A nanobody against the chitobiose-specific EIIB component

The starting design was a 119-residue nanobody (VHH) directed at the PTS system N,N'-diacetylchitobiose-specific EIIB component. All structures and effects on binding described here came from computer prediction, and none was measured in a laboratory. Residues are numbered sequentially along each chain, without an antibody numbering scheme.

Target: MKKILLCCSAGMSTSMLVKKMQQAAESKGIECKIDALSVNAFEEAIQEYDVCLLGPQVRFQLEELRKTADEYGKNIAAISPQAYGMMKGDEVLQQALDLIN

Starting design: EVQLVESGGGLVQAGGSLRLSCAASGFNVRKARMGWYRQAPGKQRVVVASISKNGSTDYPDSVKGRFTISRDNAKNTVYLQMNSLKPEDTAVYYCAKIIPEQYEYEYHWGQGTQVTVSS

Backbone model:
Amino acid sequence: MKKILLCCSAGMSTSMLVKKMQQAAESKGIECKIDALSVNAFEEAIQEYDVCLLGPQVRFQLEELRKTADEYGKNIAAISPQAYGMMKGDEVLQQALDLIN
Amino acid sequence: EVQLVESGGGLVQAGGSLRLSCAASGFNVRKARMGWYRQAPGKQRVVVASISKNGSTDYPDSVKGRFTISRDNAKNTVYLQMNSLKPEDTAVYYCAKIIPEQYEYEYHWGQGTQVTVSS
């Protein structure tokens, strides 16, 4: 089972994007766990996930968080503002899956 | 002109060992995140080992304890030591330079070296 972490700013909801990603995973028959957490939870959480994607509002932290992710062999990237804003769940899911490999 | 040339593949009996080599040119392996990937017929290419710039290594559970990635900075070469080989390890093995980007990761791949594990 693949485990995907989305990190966002405090008080920012990504629940709609997560829901659309879950719907895309179901349609493709992919068994995965998709969670959204505050970026402040990243350090404690990353070891339990296979990949992390950052919401656009926390993209400025990418290089700092990448240092930690690299130590655990985990890939991390930003979600494009267009995919996030348009709630392109299938596209964001595929981005996450491509980064696990 | 990044180039990666794998060698050391071949036919080996189950339980045996092989060491793969990846000779790099056009960059310094000590300054790059490097990985070994494999692709079995009809399957997607998947990671089997990675080594970070600071030397931290990581492995998927399927090979952990059996495979070891290392590098020799003086020879600009990355190695994959494969022990306790199983028939399911049969695949083409690729060396990669891993380039993190903002939205995705980019890779420079070698041409691959075949590893065949017979029972």
């Amino acid at each position: 089972m693949k485990k995907i972490l989305l990190c966002c700013s405090a008080g920012m909801s990504t629940s709609m994007l997560v829901k659309k990603m879950q719907q895309a995973a179901e349609s493709k028959g992919i068994e995965c766990k998709i969670d959204a957490l505050s970026v402040n939870a990243f350090e404690e959480a990353i070891q339990e996930y296979d990949v992390c994607l950052l919401g656009p509002q926390v993209r400025f932290q990418l290089e700092e968080l990448r240092k930690t992710a690299d130590e655990y062999g985990k890939n991390i990237a930003a979600i494009s503002p267009q995919a996030y804003g348009m709630m392109k769940g299938d596209e964001v899911l595929q981005q996450a899956l491509d980064l696990i490999n | 002109e990044v180039q990666l040339v794998e060698s050391g593949g071949g036919l080996v009996q189950a339980g045996g060992s092989l060491r793969l080599s990846c000779a790099a040119s056009g960059f310094n392996v000590r300054k790059a995140r490097m990985g070994w990937y494999r692709q079995a017929p009809g399957k997607q290419r998947v990671v089997v080992a990675s080594i970070s710039k600071n030397g931290s290594t990581d492995y998927p559970d399927s090979v952990k304890g059996r495979f070891t990635i290392s590098r020799d900075n003086a020879k600009n070469t990355v190695y994959l030591q494969m022990n306790s080989l199983k028939p399911e390890d049969t695949a083409v093995y690729y060396c990669a330079k891993i380039i993190p980007e903002q939205y995705e990761y980019e890779y420079h791949w070698g041409q691959g070296t075949q590893v065949t594990v017979s029972s």

The binder made most of its contacts through CDR3. Its Pro100 rested on target Arg66, which also formed hydrogen bonds with binder Tyr105 and the backbone of binder Glu101. Tyr105 lay against target Arg66, Asn75 and Leu99 and bonded to the backbone of target Ile76. Binder Gln102 engaged target Arg59 and paired, backbone to backbone, with the target strand at Ala78. Binder Tyr103 covered target Ala78, Ile79 and Ser80, with a backbone hydrogen bond to target Gln95. In CDR1, Arg33 formed a salt bridge with target Asp70 and a hydrogen bond with target Asn75, while Asp58 of CDR2 touched target Gly73.

Each variant was compared with the parent sequence, meaning the best design up to that point.

1. Asparagine in place of binder Asp58 was, in summary, a large predicted improvement. Aspartate had touched only target Gly73, whereas asparagine also lay against target Tyr72 and hydrogen-bonded to the backbone of target Glu71. Binder Tyr103 gained contact with target Pro81 as well. An amide can donate a hydrogen bond where a carboxylate cannot, and removing a negative charge near target Asp70 and Glu71 may also have helped. This variant became the parent sequence.

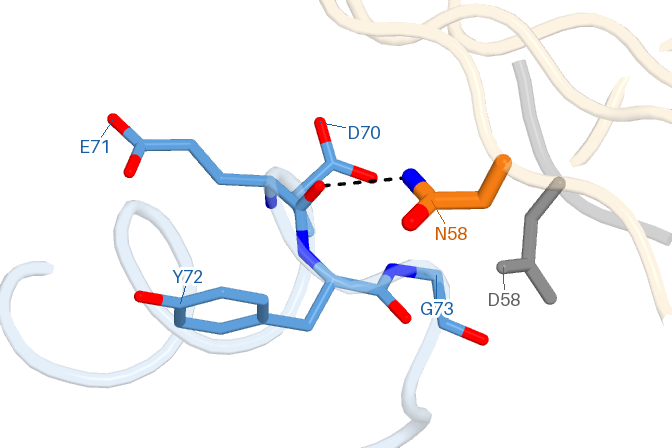
Asparagine (orange) in place of binder Asp58 (gray), with target Asp70, Glu71, Tyr72 and Gly73 in blue. Only one of the repeated predictions is pictured each time, with dashes for its possible hydrogen bonds; the text follows the consensus of the predictions, so the two can differ.

2. With isoleucine in place of binder Asn58, predicted affinity fell sharply. Isoleucine still touched target Tyr72 and Gly73, but its hydrocarbon side chain could not bond to the target's Glu71 backbone, which probably explained part of the loss. Binder Ser56 and Tyr103 also lost contact with target Glu71 and Pro81, respectively. Asn58 stayed.

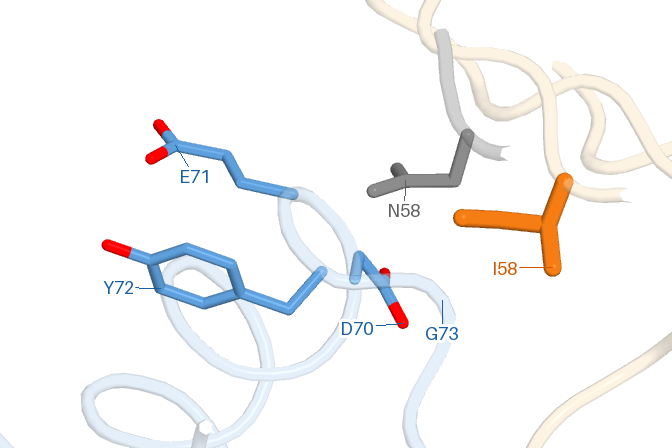
Isoleucine in place of binder Asn58, beside target Asp70 through Gly73.

3. Arginine in place of binder Asn54, in CDR2, was a gain for predicted binding. Asparagine had hydrogen-bonded to target Glu71; arginine lay against that residue instead, and binder Ser52 formed a new hydrogen bond to it. A positive side chain plausibly suited this acidic end of the target helix. The mutation was carried forward.

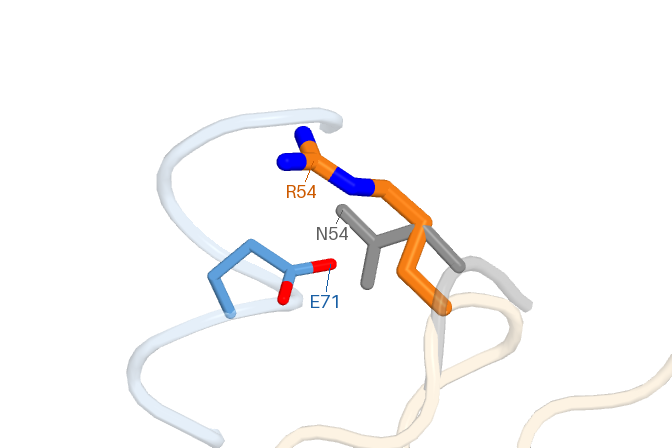
Arginine in place of binder Asn54, beside target Glu71.

4. In the variant with tryptophan in place of binder Glu104, in CDR3, modelled recognition of the target was much poorer. Both side chains only grazed target Ala77 and Leu99, so the contacts did not explain the drop. The bulky ring may have been hard for the loop to accommodate. The parent sequence was unchanged.

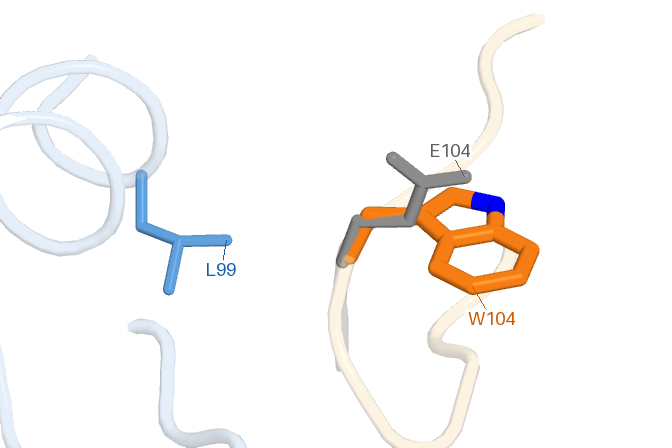
Tryptophan in place of binder Glu104, near target Leu99.

5. Benchmarked against the parent sequence, the variant with glycine in place of binder Glu104 ranked higher for predicted binding. Marginal contact with target Ala77 and Leu99 gave way to a backbone hydrogen bond with target Arg66. Binder Arg33 and Ser52 settled against target Asp70, and binder Gln102 against target Arg59, although Arg33 lost a bond to the target's Gly73 backbone and binder Tyr103 left target Pro81. Glycine's flexibility probably let the loop turn its backbone toward Arg66. The mutation joined the parent sequence.

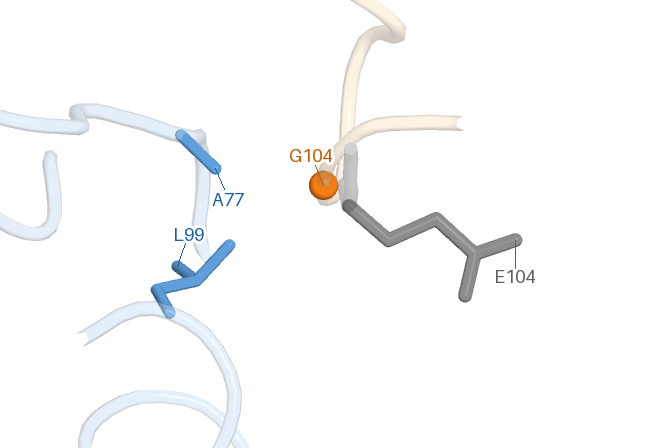
Glycine in place of binder Glu104, near target Ala77 and Leu99.

6. Arginine in place of binder Asn58 amounted to a large predicted setback. It kept the hydrogen bond to the target's Glu71 backbone and the contact with target Tyr72, but no longer touched target Gly73. That bond alone was evidently insufficient, and a compact fit against the target loop seemed to matter too. Asn58 was retained.

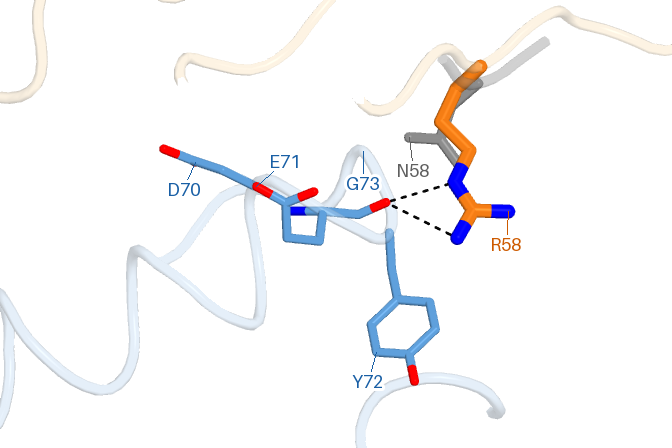
Arginine in place of binder Asn58, with target Asp70 through Gly73.

7. With glutamine in place of binder Arg33, computed affinity dropped steeply. The shorter, neutral side chain only brushed target Asp70, giving up the salt bridge there and the hydrogen bond to target Asn75. In CDR2, Ser52 lost contact with target Asp70, Asn58 bonded to that residue's backbone, and Arg54 exchanged packing for a salt bridge with target Glu71. These new bonds apparently could not replace those of Arg33, which was kept.

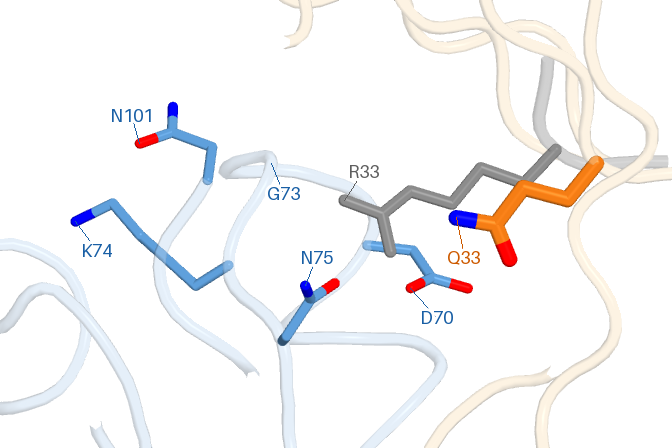
Glutamine in place of binder Arg33, with target Asp70, Gly73, Lys74, Asn75 and Asn101.

8. Tryptophan in place of binder Tyr105 was a heavy loss for predicted binding. Tyrosine had fitted among target Arg66, Asn75 and Leu99 while hydrogen-bonding to Arg66 and the target's Ile76 backbone. The variant could not be placed reliably on the target, so its contacts were unknown. A larger ring lacking the hydroxyl probably could not serve both roles. Tyr105 remained.

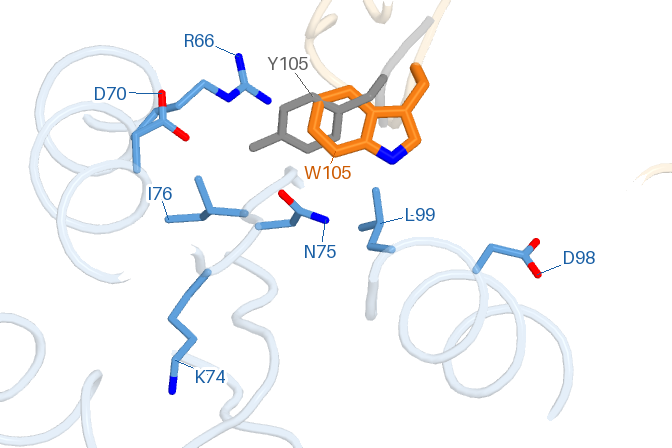
Tryptophan in place of binder Tyr105, with target residues including Arg66, Asn75, Ile76 and Leu99.

9. In the variant with asparagine in place of binder Ser52, in CDR2, predicted recognition was poorer. The hydrogen bond to target Glu71 survived, but neither this position nor binder Arg33 still packed against target Asp70. Target Glu71 gained a salt bridge from binder Arg54 and a bond to its backbone from binder Ser56, without making up the difference. The smaller serine, which was kept, perhaps allowed a closer approach to the helix.

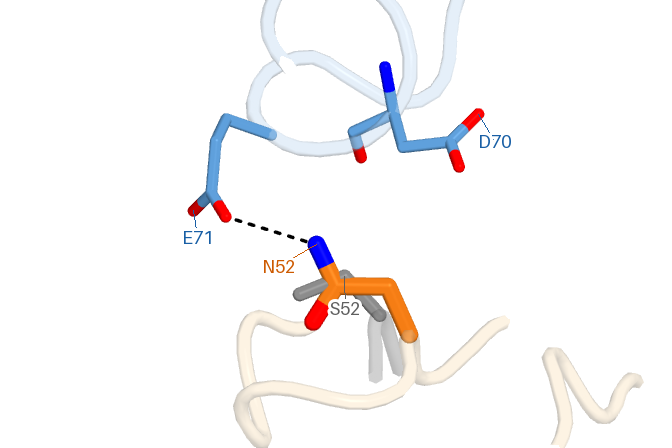
Asparagine in place of binder Ser52, beside target Asp70 and Glu71.

10. Compared with the parent sequence, the variant with isoleucine in place of binder Gly104 ranked far lower for predicted binding. The backbone bond to target Arg66 disappeared, and isoleucine scarcely reached target Ala77 and Leu99. New packing and a hydrogen bond between binder Arg33 and target Gly73 did not compensate. The branched side chain probably restricted the loop's shape, and it was not adopted.

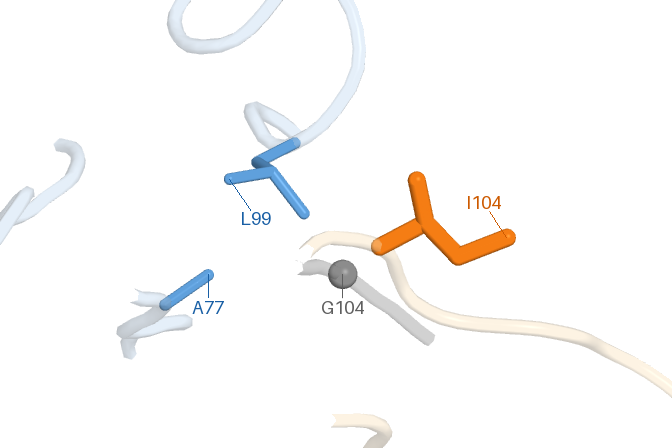
Isoleucine in place of binder Gly104, near target Ala77 and Leu99.

11. Tyrosine in place of binder Gly104 came out as a major predicted setback. It too lost the backbone bond to target Arg66 while only skimming target Ala77 and Leu99. Binder Tyr107 gained a hydrogen bond to target Asn101, but binder Arg33 lost its packing on target Asp70. Backbone freedom seemed more useful here than side-chain surface, and Gly104 stayed.

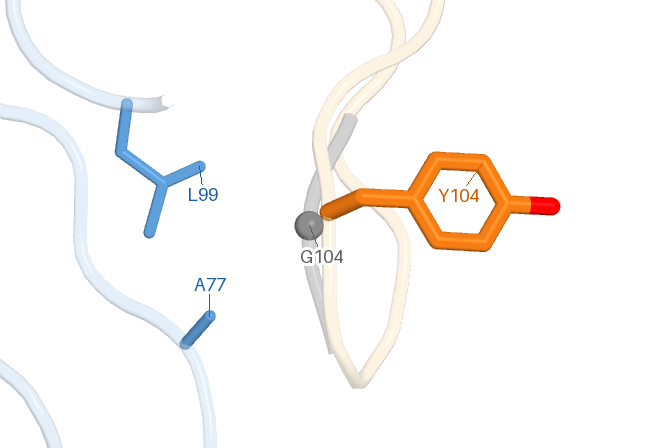
Tyrosine in place of binder Gly104, near target Ala77 and Leu99.

12. With aspartate in place of binder Asn58, restoring the starting residue, expected affinity fell a long way. The bond to the target's Glu71 backbone and the contact with target Tyr72 vanished, leaving only target Gly73. The preference for the neutral amide therefore held with binder Arg54 and Gly104 present, and the parent sequence stood.

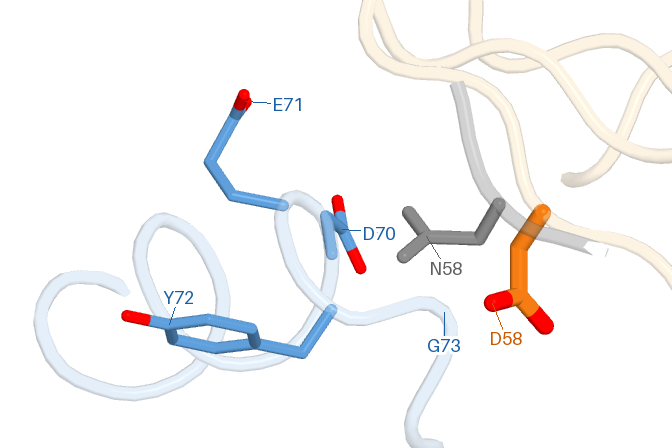
Aspartate in place of binder Asn58, beside target Asp70 through Gly73.

13. Asparagine in place of binder Tyr107, in CDR3, was a large loss for modelled binding. Tyrosine had made only glancing contact with target Asn75 and Asn101, yet without it the binder had no dependable placement. Such slight contacts did not explain the result; the ring may have supported the shape of CDR3. The mutation was dropped.

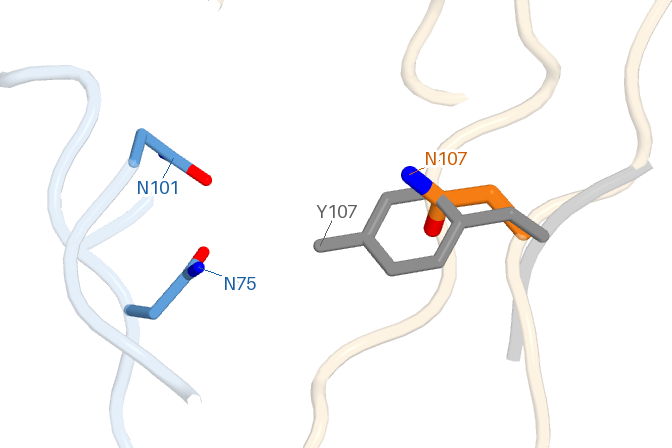
Asparagine in place of binder Tyr107, laid onto the parent's pose, near target Asn75 and Asn101.

14. In the variant with lysine in place of binder Asn58, computed recognition was far poorer. Lysine touched target Tyr72 and Gly73 but missed the bond to the target's Glu71 backbone, and binder Arg33 no longer packed against target Asp70. Positive charge was apparently no substitute for the geometry of asparagine, which was retained.

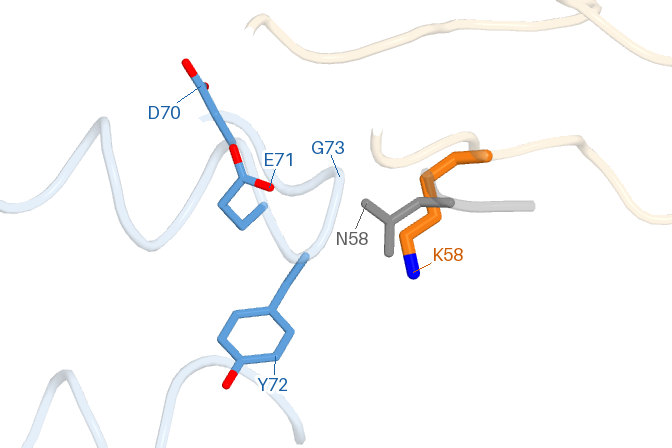
Lysine in place of binder Asn58, with target Asp70 through Gly73.

15. Set against the parent sequence, the variant with aspartate in place of binder Glu101 ranked lower for predicted binding. Both residues bonded to target Arg66 through their backbone, and binder Gln102 even gained a hydrogen bond to target Arg59. The contacts offered no reason why the shorter acid fared worse. Glu101 was kept.

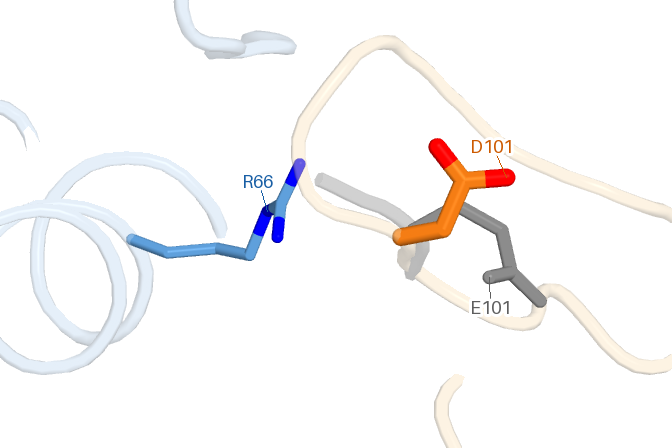
Aspartate in place of binder Glu101, beside target Arg66.

16. Threonine in place of binder Tyr107 was, on balance, a predicted setback. The light touch on target Asn75 and Asn101 gave way to no consistent contact, and binder Arg33 lost its packing on target Asp70. This again suggested an indirect, supporting role for the tyrosine ring, which stayed.

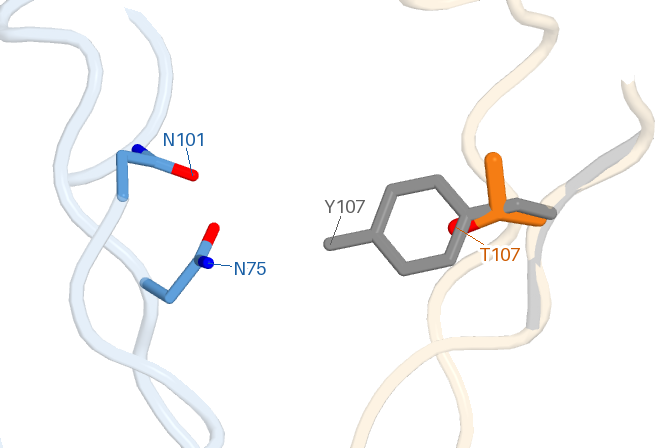
Threonine in place of binder Tyr107, near target Asn75 and Asn101.

17. With tryptophan in place of binder Pro100, predicted affinity fell greatly. Proline had touched only target Arg66, whereas tryptophan spread across target Glu63, Arg66, Lys67 and Asp70 and hydrogen-bonded to Asp70. The broader contact did not account for the loss. Proline's rigid ring may have held CDR3 in a favorable shape, and it was retained.

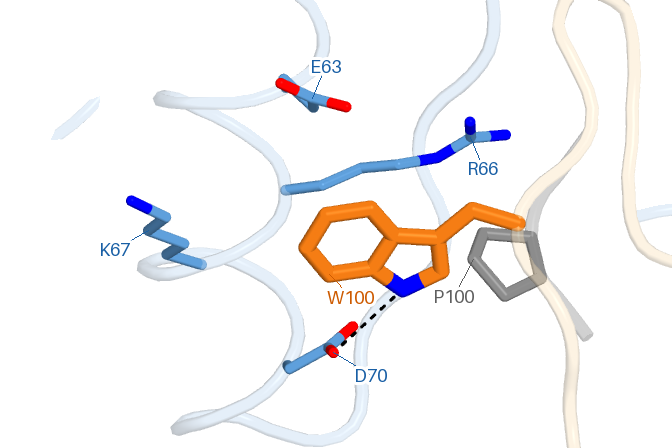
Tryptophan in place of binder Pro100, with target Glu63, Arg66, Lys67 and Asp70.

The best design overall was variant 5, with arginine in place of Asn54, asparagine in place of Asp58 and glycine in place of Glu104. It ranked far above the starting design for predicted binding, and its interface was modelled with confidence.

Final design: EVQLVESGGGLVQAGGSLRLSCAASGFNVRKARMGWYRQAPGKQRVVVASISKRGSTNYPDSVKGRFTISRDNAKNTVYLQMNSLKPEDTAVYYCAKIIPEQYGYEYHWGQGTQVTVSS

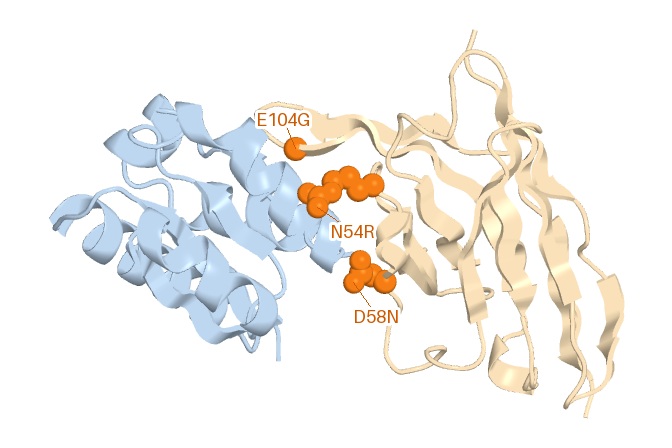
The whole final complex, with the target pale blue, the binder pale orange and the side chains that differ from the start as orange spheres.

At the target's acidic Asp70 and Glu71 and the loop after them, the predictions favored well-placed positive and compact polar side chains. These were arginine at binder position 33 for the salt bridge, arginine at 54, a small serine at 52 and asparagine at 58. Of the residues tried at 58, only asparagine both bonded to the target's Glu71 backbone and lay against target Tyr72 and Gly73.

Around target Arg66 and the strand from Ile76 to Ala78, the predictions favored a CDR3 that bonded largely through its backbone, with proline at binder position 100, glutamate at 101 and glycine at 104. Binder Tyr105 supplied both ring packing and hydrogen bonds, and binder Tyr107 mattered despite little direct contact. Binder Gln102 and Tyr103 also carried the interface, but were never varied. The predictions argued against charged or hydrophobic residues at binder position 58, against removing Arg33 or the ring of Tyr107, and against extra bulk at 52, 100, 104 or 105, even where it touched more of the target.